# A nanobody on a helical face of ribosomal protein uL29

The target is the large ribosomal subunit protein uL29 from Bacteria, a small, largely helical protein. The chain studied here may be only one domain of it. The binder is a nanobody, a single antibody domain that recognizes its target mainly through three loops, CDR1, CDR2 and CDR3. Every structure and outcome below is computed, not measured in an experiment.

Target sequence, uL29: MTKVSEFRDLSDDNLRQRELELDDEVFRLRIQKSMGQLDSPRKLRETRRDLARVKTVLREHEGDPGAAAGEAGDAADE

Starting binder sequence, nanobody: QVQLQESGGGLVQAGSSLRLACAATGSIIKILAWGWYRQAPGKQRGMVAIIFDDGVTLYADSVKGRFTISRDNAKNTVYLQMNSLKPEDTATYYCHARVRLPSGGRLVLAHYWGQGTQVTVSS

Folding the sequences together gives this model.
């Protein structure tokens, strides 16, 4: 699990790359969960949190005053 | 705009083999994952197999050892080889793709589904 302050040290290009990586990892973990093959439910939760943190930092850099910490619509698919 | 088109379904006897194919057309930067899903009447759609962009595959327990997912990146096509078919494999099979597209000057992720192809396995 990565603290939000560590994401704030990254450039926008690095944040967007990290966003794509986390989004792919969330997708892979969701697939494993749906097939009953997920070894670590904690890993899925932590990865979803990291993805939400990256999205929050990106919105802050774009000056979006409506950004909320911790949630992304696509990642909340439960 | 992406479209998926399945082919290869049909009616076969138990123990037979079928090969499904699904081709993607449209403006695609990258296909991040291909999946095959199936839905029998009165049941929810369930995942059968998935192949990720790095070549890692996952299979439902009910099809492991009998089904093989593969892809041809040059043709934007995914395949499902189905061996030793059983009556319980009877379902509509759907192709799914998770893709990266350009939108408004940035990259977005999208999911697309085919219309489905019927596979019927008689005993």
């Amino acid at each position: 699990m990565t603290k939000v302050s560590e994401f704030r040290d990254l450039s926008d290009d690095n944040l967007r790359q990290r966003e794509l990586e986390l989004d792919d990892e969330v997708f892979r973990l969701r697939i494993q969960k749906s097939m009953g093959q997920l070894d670590s439910p904690r890993k899925l939760r932590e990865t979803r949190r990291d993805l939400a943190r990256v999205k929050t930092v990106l919105r802050e850099h774009e000056g979006d005053p409506g950004a909320a910490a911790g949630e992304a619509g696509d990642a909340a698919d439960e | 705009q992406v479209q998926l088109q399945e082919s290869g379904g049909g009616l076969v006897q138990a123990g037979s083999s079928l090969r499904l194919a699904c081709a993607a057309t449209g403006s695609i930067i990258k296909i991040l994952a291909w999946g095959w899903y199936r839905q029998a009447p009165g049941k929810q759609r369930g995942m059968v197999a998935i192949i990720f962009d790095d070549g890692v595959t996952l299979y439902a327990d009910s099809v492991k050892g009998r089904f093989t997912i593969s892809r041809d990146n040059a043709k934007n096509t995914v395949y499902l080889q189905m061996n030793s078919l059983k009556p319980e494999d009877t379902a509509t099979y759907y192709c799914h793709a998770r893709v990266r597209l350009p939108s408004g000057g940035r990259l977005v992720l999208a999911h697309y589904w085919g219309q489905g192809t019927q596979v019927t396995v008689s005993s």

Residues are numbered sequentially along each chain, not by an antibody scheme.

## The site and the starting interface

The target site lies mostly on helices. Its greasy part is formed by L20, F27, I31 and M35. Beside these sit the acidic D23 and D24 and the basic R28, with Q32, S34 and the loop residue Q37 further along. A binder here must cover oily surface while matching charges of both signs.

In the starting model, the binder's CDR2 does much of this work. I50 and F52 cover F27, while I50 also touches I31 and F52 touches R28. D53 and D54 form salt bridges with R28, although D53 also lies near the like-charged D24. L58 rests against Q32 and M35. From CDR3, R98 pairs with D23 and D24 and lies against F27. Framework residue M47 adds contact with I31 and M35.

## CDR1 and CDR3 beside the acidic residues

The first variant combines three binder edits: A33F in CDR1, with R98G and L109Q in CDR3. Swapped into the starting design, they are predicted to impair binding to the target. Before the change, A33 only grazes F27, R98 bridges to D23 and D24, and L109 touches D23. The variant has no reliably modelled placement, so its new contacts are unknown. Glycine has no charged side chain to offer D23 and D24, a likely cost, but the three edits cannot be separated. The starting design stays in place.

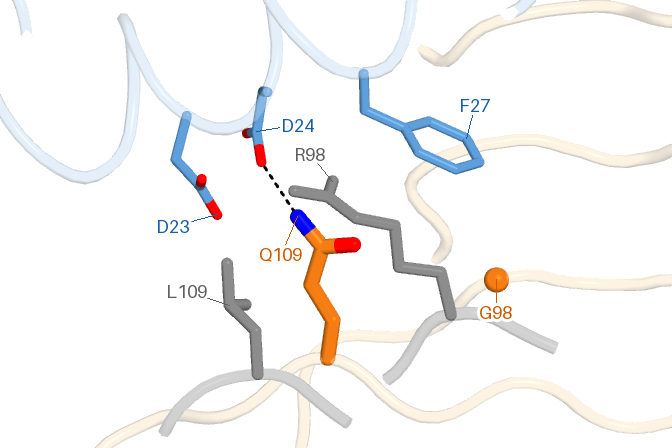
Close-up of L109Q and R98G near target residues D23, D24 and F27, with the old side chains gray, the new ones orange and the target's residues blue. Here and below, any dashes link polar atoms that lie close in one sampled model; the text goes by what most predictions agree on, which may be fewer bonds.

## The center of CDR2

The next variant joins I50Y in CDR2 to R106K and H111N in CDR3. The predicted binding call for the set is a gain, and all three edits are carried forward. Y50 keeps the contacts I50 had with F27 and I31, and M47 now also reaches S34. K106 no longer sits near the target's like-charged R16, while N111 gives up the contact H111 had with F27. R98 loses its hydrogen bond to the backbone of D23 and its salt bridge with D24. The gain therefore comes despite some lost contacts, and this variant alone cannot say which edit earns it.

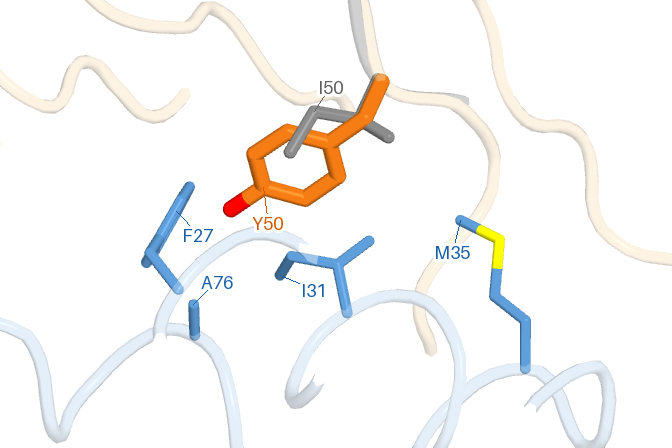
Close-up of I50Y near target residues F27, I31, M35 and A76, with the old binder laid onto the new pose.

Against this best design so far, a variant makes Y50I and L58F in CDR2 and L109D in CDR3. Should these edits be made, recognition of the target is expected to deteriorate. I50 keeps I31 but loses F27, and F58 keeps Q32 and M35 but loses I31. D109 now sits close to D23, where two negative charges probably repel. Contacts from M47 to S34 and from the backbone of Y59 to Q37 also disappear. No single edit can be blamed, and the best design so far is unchanged.

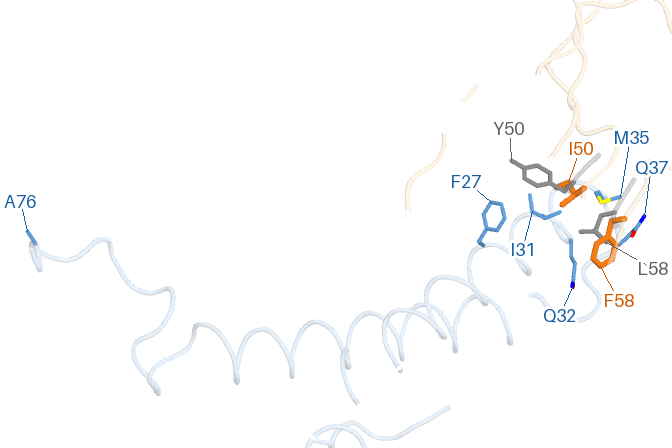
Close-up of L58F and Y50I near target residues F27, I31, Q32, M35, Q37 and A76.

Y50I is then made alone. The predicted effect on binding is unfavorable, so Y50 stays. The isoleucine still touches both F27 and I31, and the only listed loss is M47's contact with S34. The contacts explain little of the drop; perhaps tyrosine's larger aromatic side chain simply covers this greasy patch better. The comparison does isolate position 50, suggesting that Y50 contributes to the earlier gain.

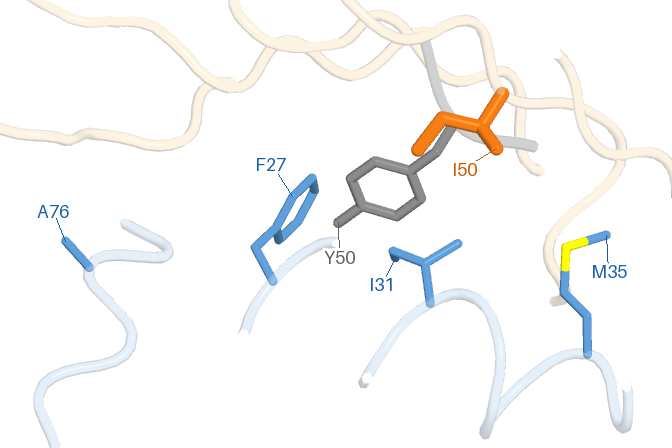
Close-up of Y50I near target residues F27, I31, M35 and A76.

Another variant pairs Y50I with two CDR3 edits, K106R and N111D. In the presence of all three, binding to the target appears greatly diminished in the prediction, and none is kept. Y50 had covered F27 and I31, whereas K106 and N111 had no steady target contact to lose. The model offers no dependable arrangement for the variant. Because the fall is larger than for Y50I alone, K106R, N111D or both may add a cost, but nothing here shows which.

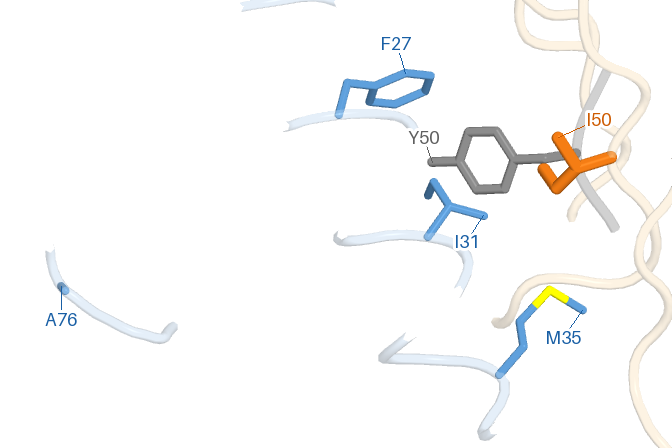
Close-up of Y50I near target residues F27, I31, M35 and A76.

## CDR3 at L20, and CDR2 at F27 and R28

In CDR3, the next edit is R100L. The computed call is better, and L100 joins the best design so far. R100 had only brushed L20, while L100 makes a real contact with it. L109 also gains contact with L20, and L32 in CDR1 gains contact with D24. An uncharged, greasy side chain plausibly suits a leucine better than a charged arginine does.

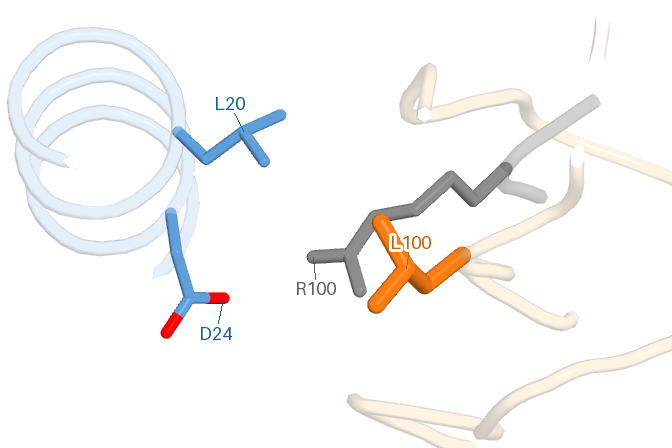
Close-up of R100L near target residues L20 and D24.

Back in CDR2, Y50T is swapped into the improved design, and this change is predicted to impair binding severely. Tyrosine touches F27 and I31; threonine reaches only I31. L32 also loses D24, and M47 loses S34. Threonine is smaller and has no aromatic ring, so it probably leaves too much of F27 uncovered. Y50 remains.

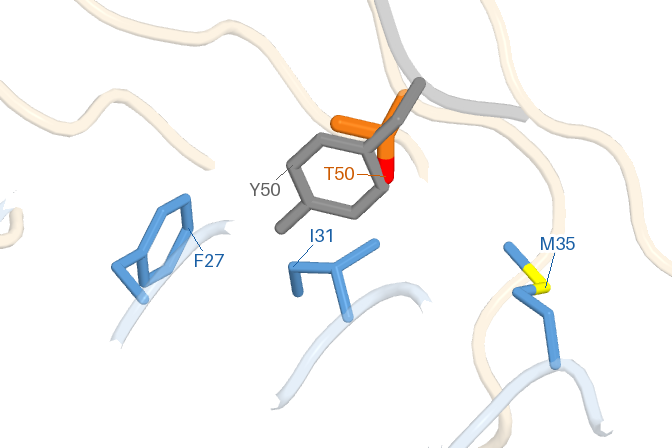
Close-up of Y50T near target residues F27, I31 and M35.

Two positions along, the edit is F52R. The predicted binding call against the target is a heavy loss, and F52 is retained. The phenylalanine lies against F27, R28 and I31. No trustworthy pose emerges for the arginine, so its fate at the interface is unknown. A plausible reason is that it brings a second positive charge toward R28 while removing an aromatic side chain from the greasy patch.

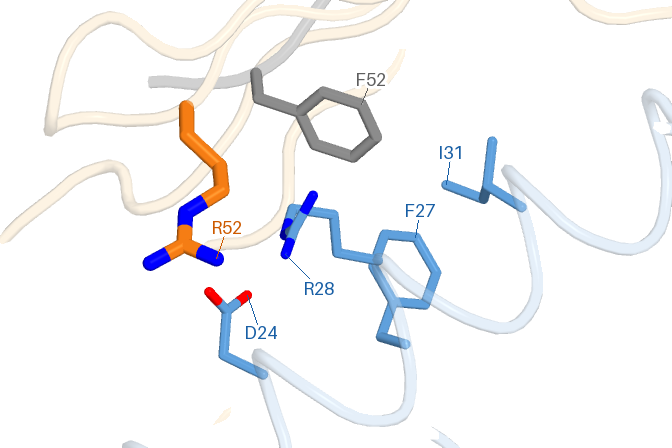
Close-up of F52R near target residues D24, F27, R28 and I31.

## CDR3 between D23 and F27

R98W replaces a charged CDR3 side chain with a large aromatic one. Should it be made, recognition of the target is predicted to deteriorate sharply, so R98 stays. The arginine does two jobs: it forms a salt bridge with D23 and lies against F27. Tryptophan might serve the second, but it carries no positive charge for the first. That is an inference from chemistry, since the variant's own placement is not modelled with confidence.

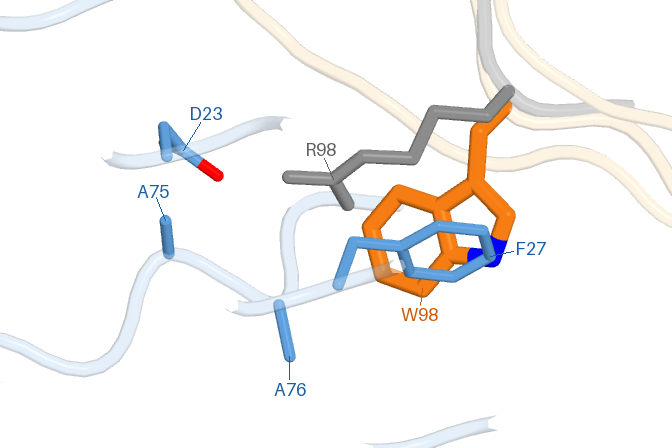
Close-up of R98W near target residues D23, F27, A75 and A76, with the variant laid onto the earlier design's pose.

Further along CDR3, N111K is tested alone. Its predicted effect on binding is unfavorable, and N111 is kept. N111 only grazes F27, and K111 finds no steady partner on the target. L32 also loses its contact with D24. These small changes do not clearly explain the result, and a positive charge alone evidently brings no predicted benefit at this position.

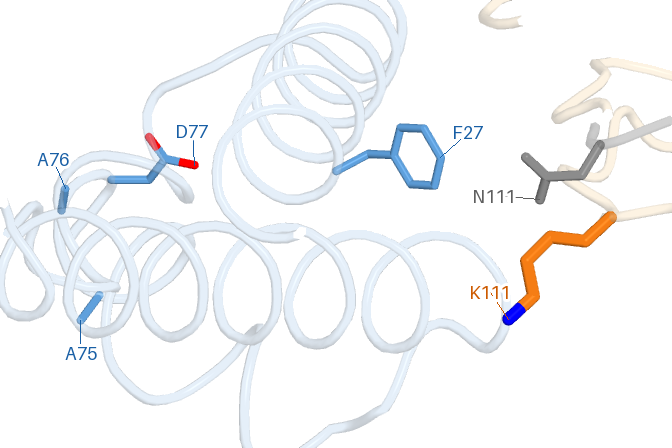
Close-up of N111K near target residues F27, A75, A76 and D77.

## All three loops around the rim

One variant reaches into every loop, with L32W in CDR1, L58Q in CDR2 and L107T in CDR3. In their presence, binding to the target appears diminished by the model's estimate, and the set is dropped. W32 keeps D24 and adds L20. Q58 gives up Q32 but touches I31 and M35 and forms a hydrogen bond to Q37, to which D61 now bonds as well. On the other side of the ledger, L109 loses L20, and T107 lacks even the glancing touch L107 had there. The contacts do not account for the decline, a reminder that more bonds need not mean a better prediction.

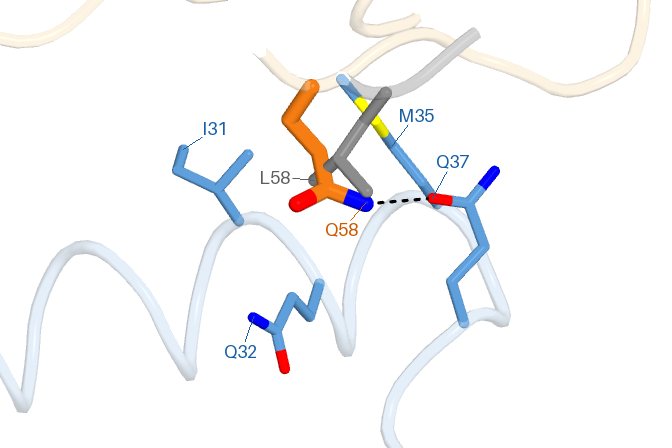
Close-up of L58Q near target residues I31, Q32, M35 and Q37.

Y50I now returns as a single edit, this time in the design that carries L100. The predicted call is much worse, and Y50 stays once more. Isoleucine keeps I31 but loses F27, and L32 loses D24. As before, the smaller, non-aromatic side chain probably covers the patch less well.

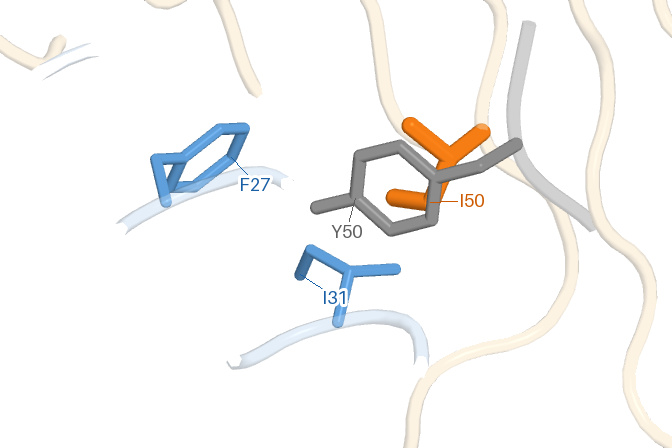
Close-up of Y50I near target residues F27 and I31.

Three contact residues change together in the next variant: D54S and L58A in CDR2, and R98Q in CDR3. Swapped into the best design so far, they are predicted to weaken binding drastically. D54 pairs with R28, L58 covers Q32 and M35, and R98 bridges to D23 while touching F27. The edits remove two charges that match the target's and trim a greasy side chain, which fits the fall. Without a confident pose, the cost cannot be divided among them, and all three original residues remain.

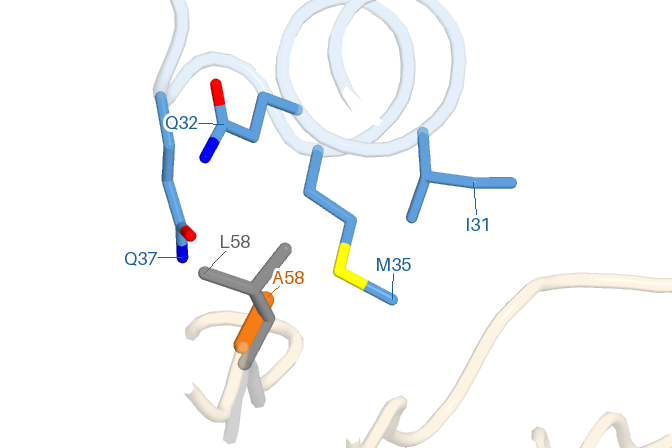
Close-up of L58A near target residues I31, Q32, M35 and Q37.

## Positions 50 and 52 in CDR2

L32K in CDR1 is combined with Y50W and F52T in CDR2. The predicted binding call is a steep loss, and the best design so far stands. W50 keeps F27 and I31 and adds R28. T52, by contrast, retains only R28 of the three residues F52 touched, and K32 merely skims D24 despite its opposite charge. Threonine offers less greasy surface, a plausible cost, though the variant does not isolate it.

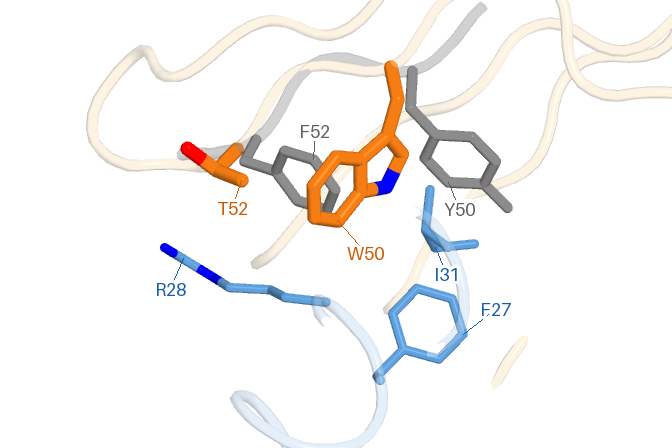
Close-up of Y50W and F52T near target residues F27, R28 and I31.

F52S tests position 52 alone. Should it be made, recognition of the target is expected to deteriorate badly, so F52 is kept. Serine loses F27 and I31 and barely meets R28. Contacts from L32 to D24 and from M47 to S34 vanish too. K106 gains a salt bridge with the target's E62, but this does not rescue the prediction. A small polar side chain probably cannot replace phenylalanine's greasy surface.

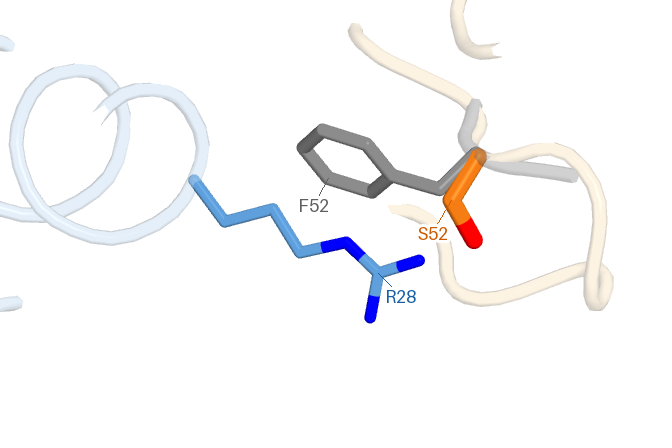
Close-up of F52S near target residue R28, with the old binder laid onto the new pose.

The next variant changes three CDR2 positions: Y50F, F52D and L58F. The predicted effect on binding is strongly unfavorable, and none of the edits is adopted. Together, the original residues cover F27, R28, I31, Q32 and M35. The variant has no pose firm enough to show what replaces those contacts. Aspartate's charge is opposite to that of R28, but it lacks the greasy surface of F52, a likely drawback. Whether Y50F or L58F matters remains open.

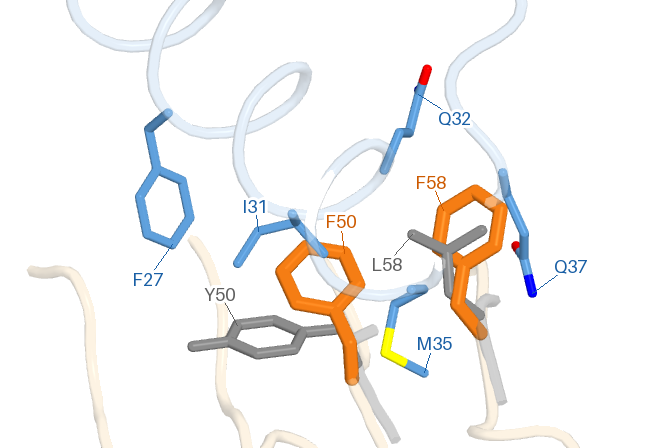
Close-up of L58F and Y50F near target residues F27, I31, Q32, M35 and Q37.

## Positions 98 and 109 in CDR3

R98M keeps a long side chain but removes its charge. In its presence, binding to the target appears greatly diminished in the prediction, and R98 stays. M98 still lies against F27 and adds contact with D24, while L58 gains I31. What disappears is the salt bridge with D23. Since this is a single edit and contact with F27 survives, the lost positive charge is the likeliest reason for the fall.

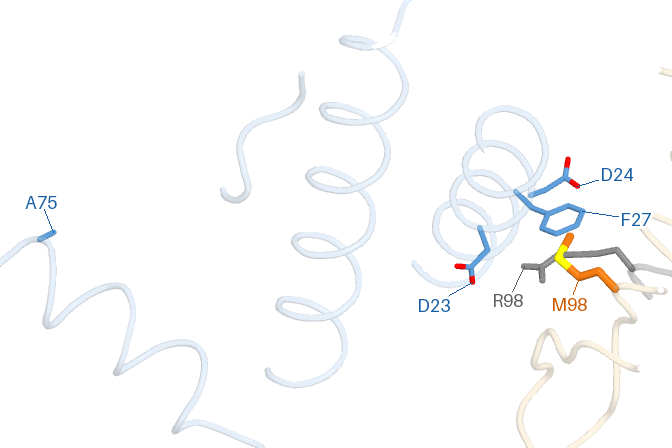
Close-up of R98M near target residues D23, D24, F27 and A75.

At position 109, the edit is L109N. The computed call is better, and N109 enters the best design so far. L109 rests against L20 and D23. N109 instead forms two hydrogen bonds, one to the backbone of L20 and one to D23. A polar, uncharged side chain plausibly suits the acidic D23 better than a greasy leucine does, without the repulsion a negative charge would bring.

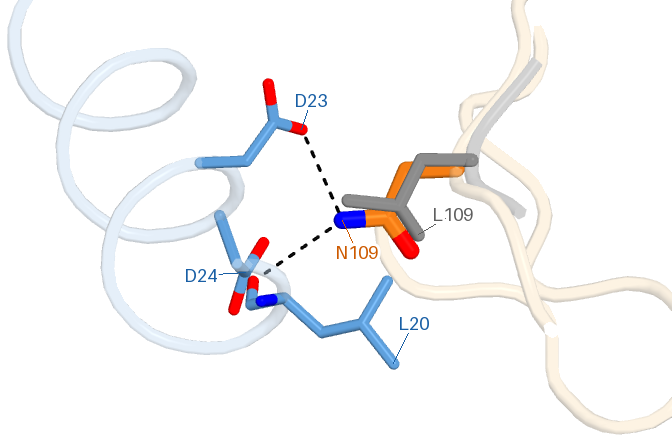
Close-up of L109N near target residues L20, D23 and D24.

## Position 50 beside F27 and I31

Y50D is swapped into the design that now carries N109, and the change is predicted to impair binding. Aspartate keeps contact with I31 but loses F27. A33 picks up a contact with F27, though not enough to offset the change. A small, charged side chain is probably a poor match for this greasy patch, so Y50 is retained.

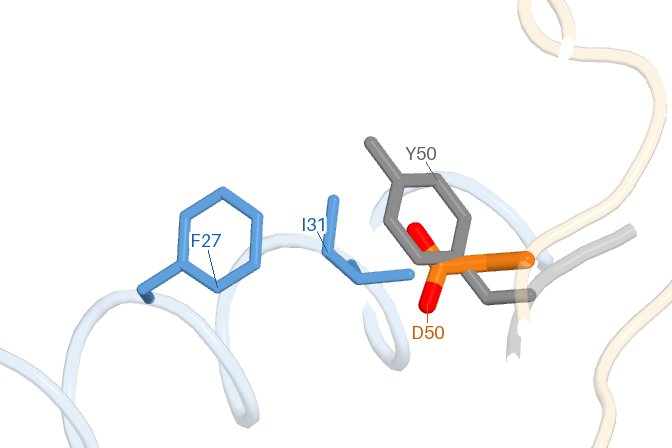
Close-up of Y50D near target residues F27 and I31.

## The best design overall

The best design overall is the one with N109. It differs from the starting binder by I50Y, R100L, R106K, L109N and H111N, and is predicted to bind far better, though confidence in its modelled interface is only moderate.

Best binder sequence: QVQLQESGGGLVQAGSSLRLACAATGSIIKILAWGWYRQAPGKQRGMVAYIFDDGVTLYADSVKGRFTISRDNAKNTVYLQMNSLKPEDTATYYCHARVLLPSGGKLVNANYWGQGTQVTVSS

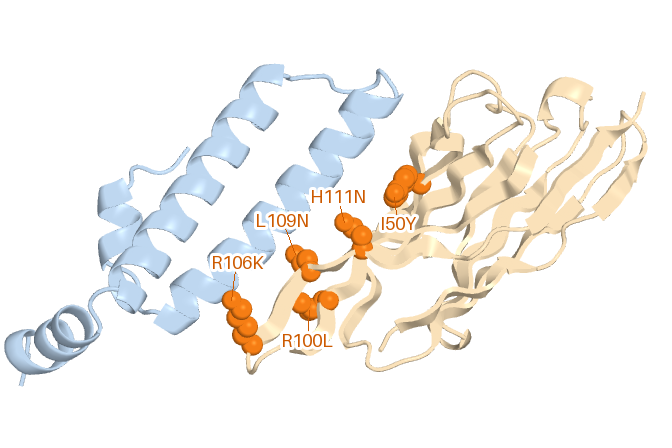
The whole complex, with the target pale blue, the binder pale orange and the side chains that differ from the start shown as orange spheres.

## What this target wants from a binder

The predictions favor a large aromatic residue at position 50, over F27 and I31. Tyrosine is the best supported: isoleucine, threonine and aspartate each lower the prediction as single edits. Tryptophan and phenylalanine were tried only alongside other changes, so they remain unsettled.

Position 52 favors phenylalanine, which supplies greasy surface near F27, R28 and I31. Arginine and serine alone both fare far worse; threonine and aspartate also appear in poor variants, but never alone.

Position 98 calls for arginine, whose positive charge pairs with D23 while its side chain lies against F27. Tryptophan and methionine each cost heavily, so greasy contact without the charge seems insufficient. Glycine and glutamine appear only in combinations that also fall.

Near L20, the predictions prefer leucine to arginine at position 100. At position 109, asparagine is favored over leucine for its bonds to D23 and the backbone of L20. Aspartate and glutamine there were tested only in groups, so their own effects are unproven, though a negative charge beside D23 looks risky.

Other advice is more tentative. L58 and D54 make sensible contacts with Q32 and M35 and with R28, respectively, but their replacements were never tested alone. Lysine at position 111 is best avoided, for reasons the contacts leave unclear. Overall, the predictions favor aromatic cover for F27 and I31, a positive charge for D23, and caution about trading either for a few extra contacts elsewhere.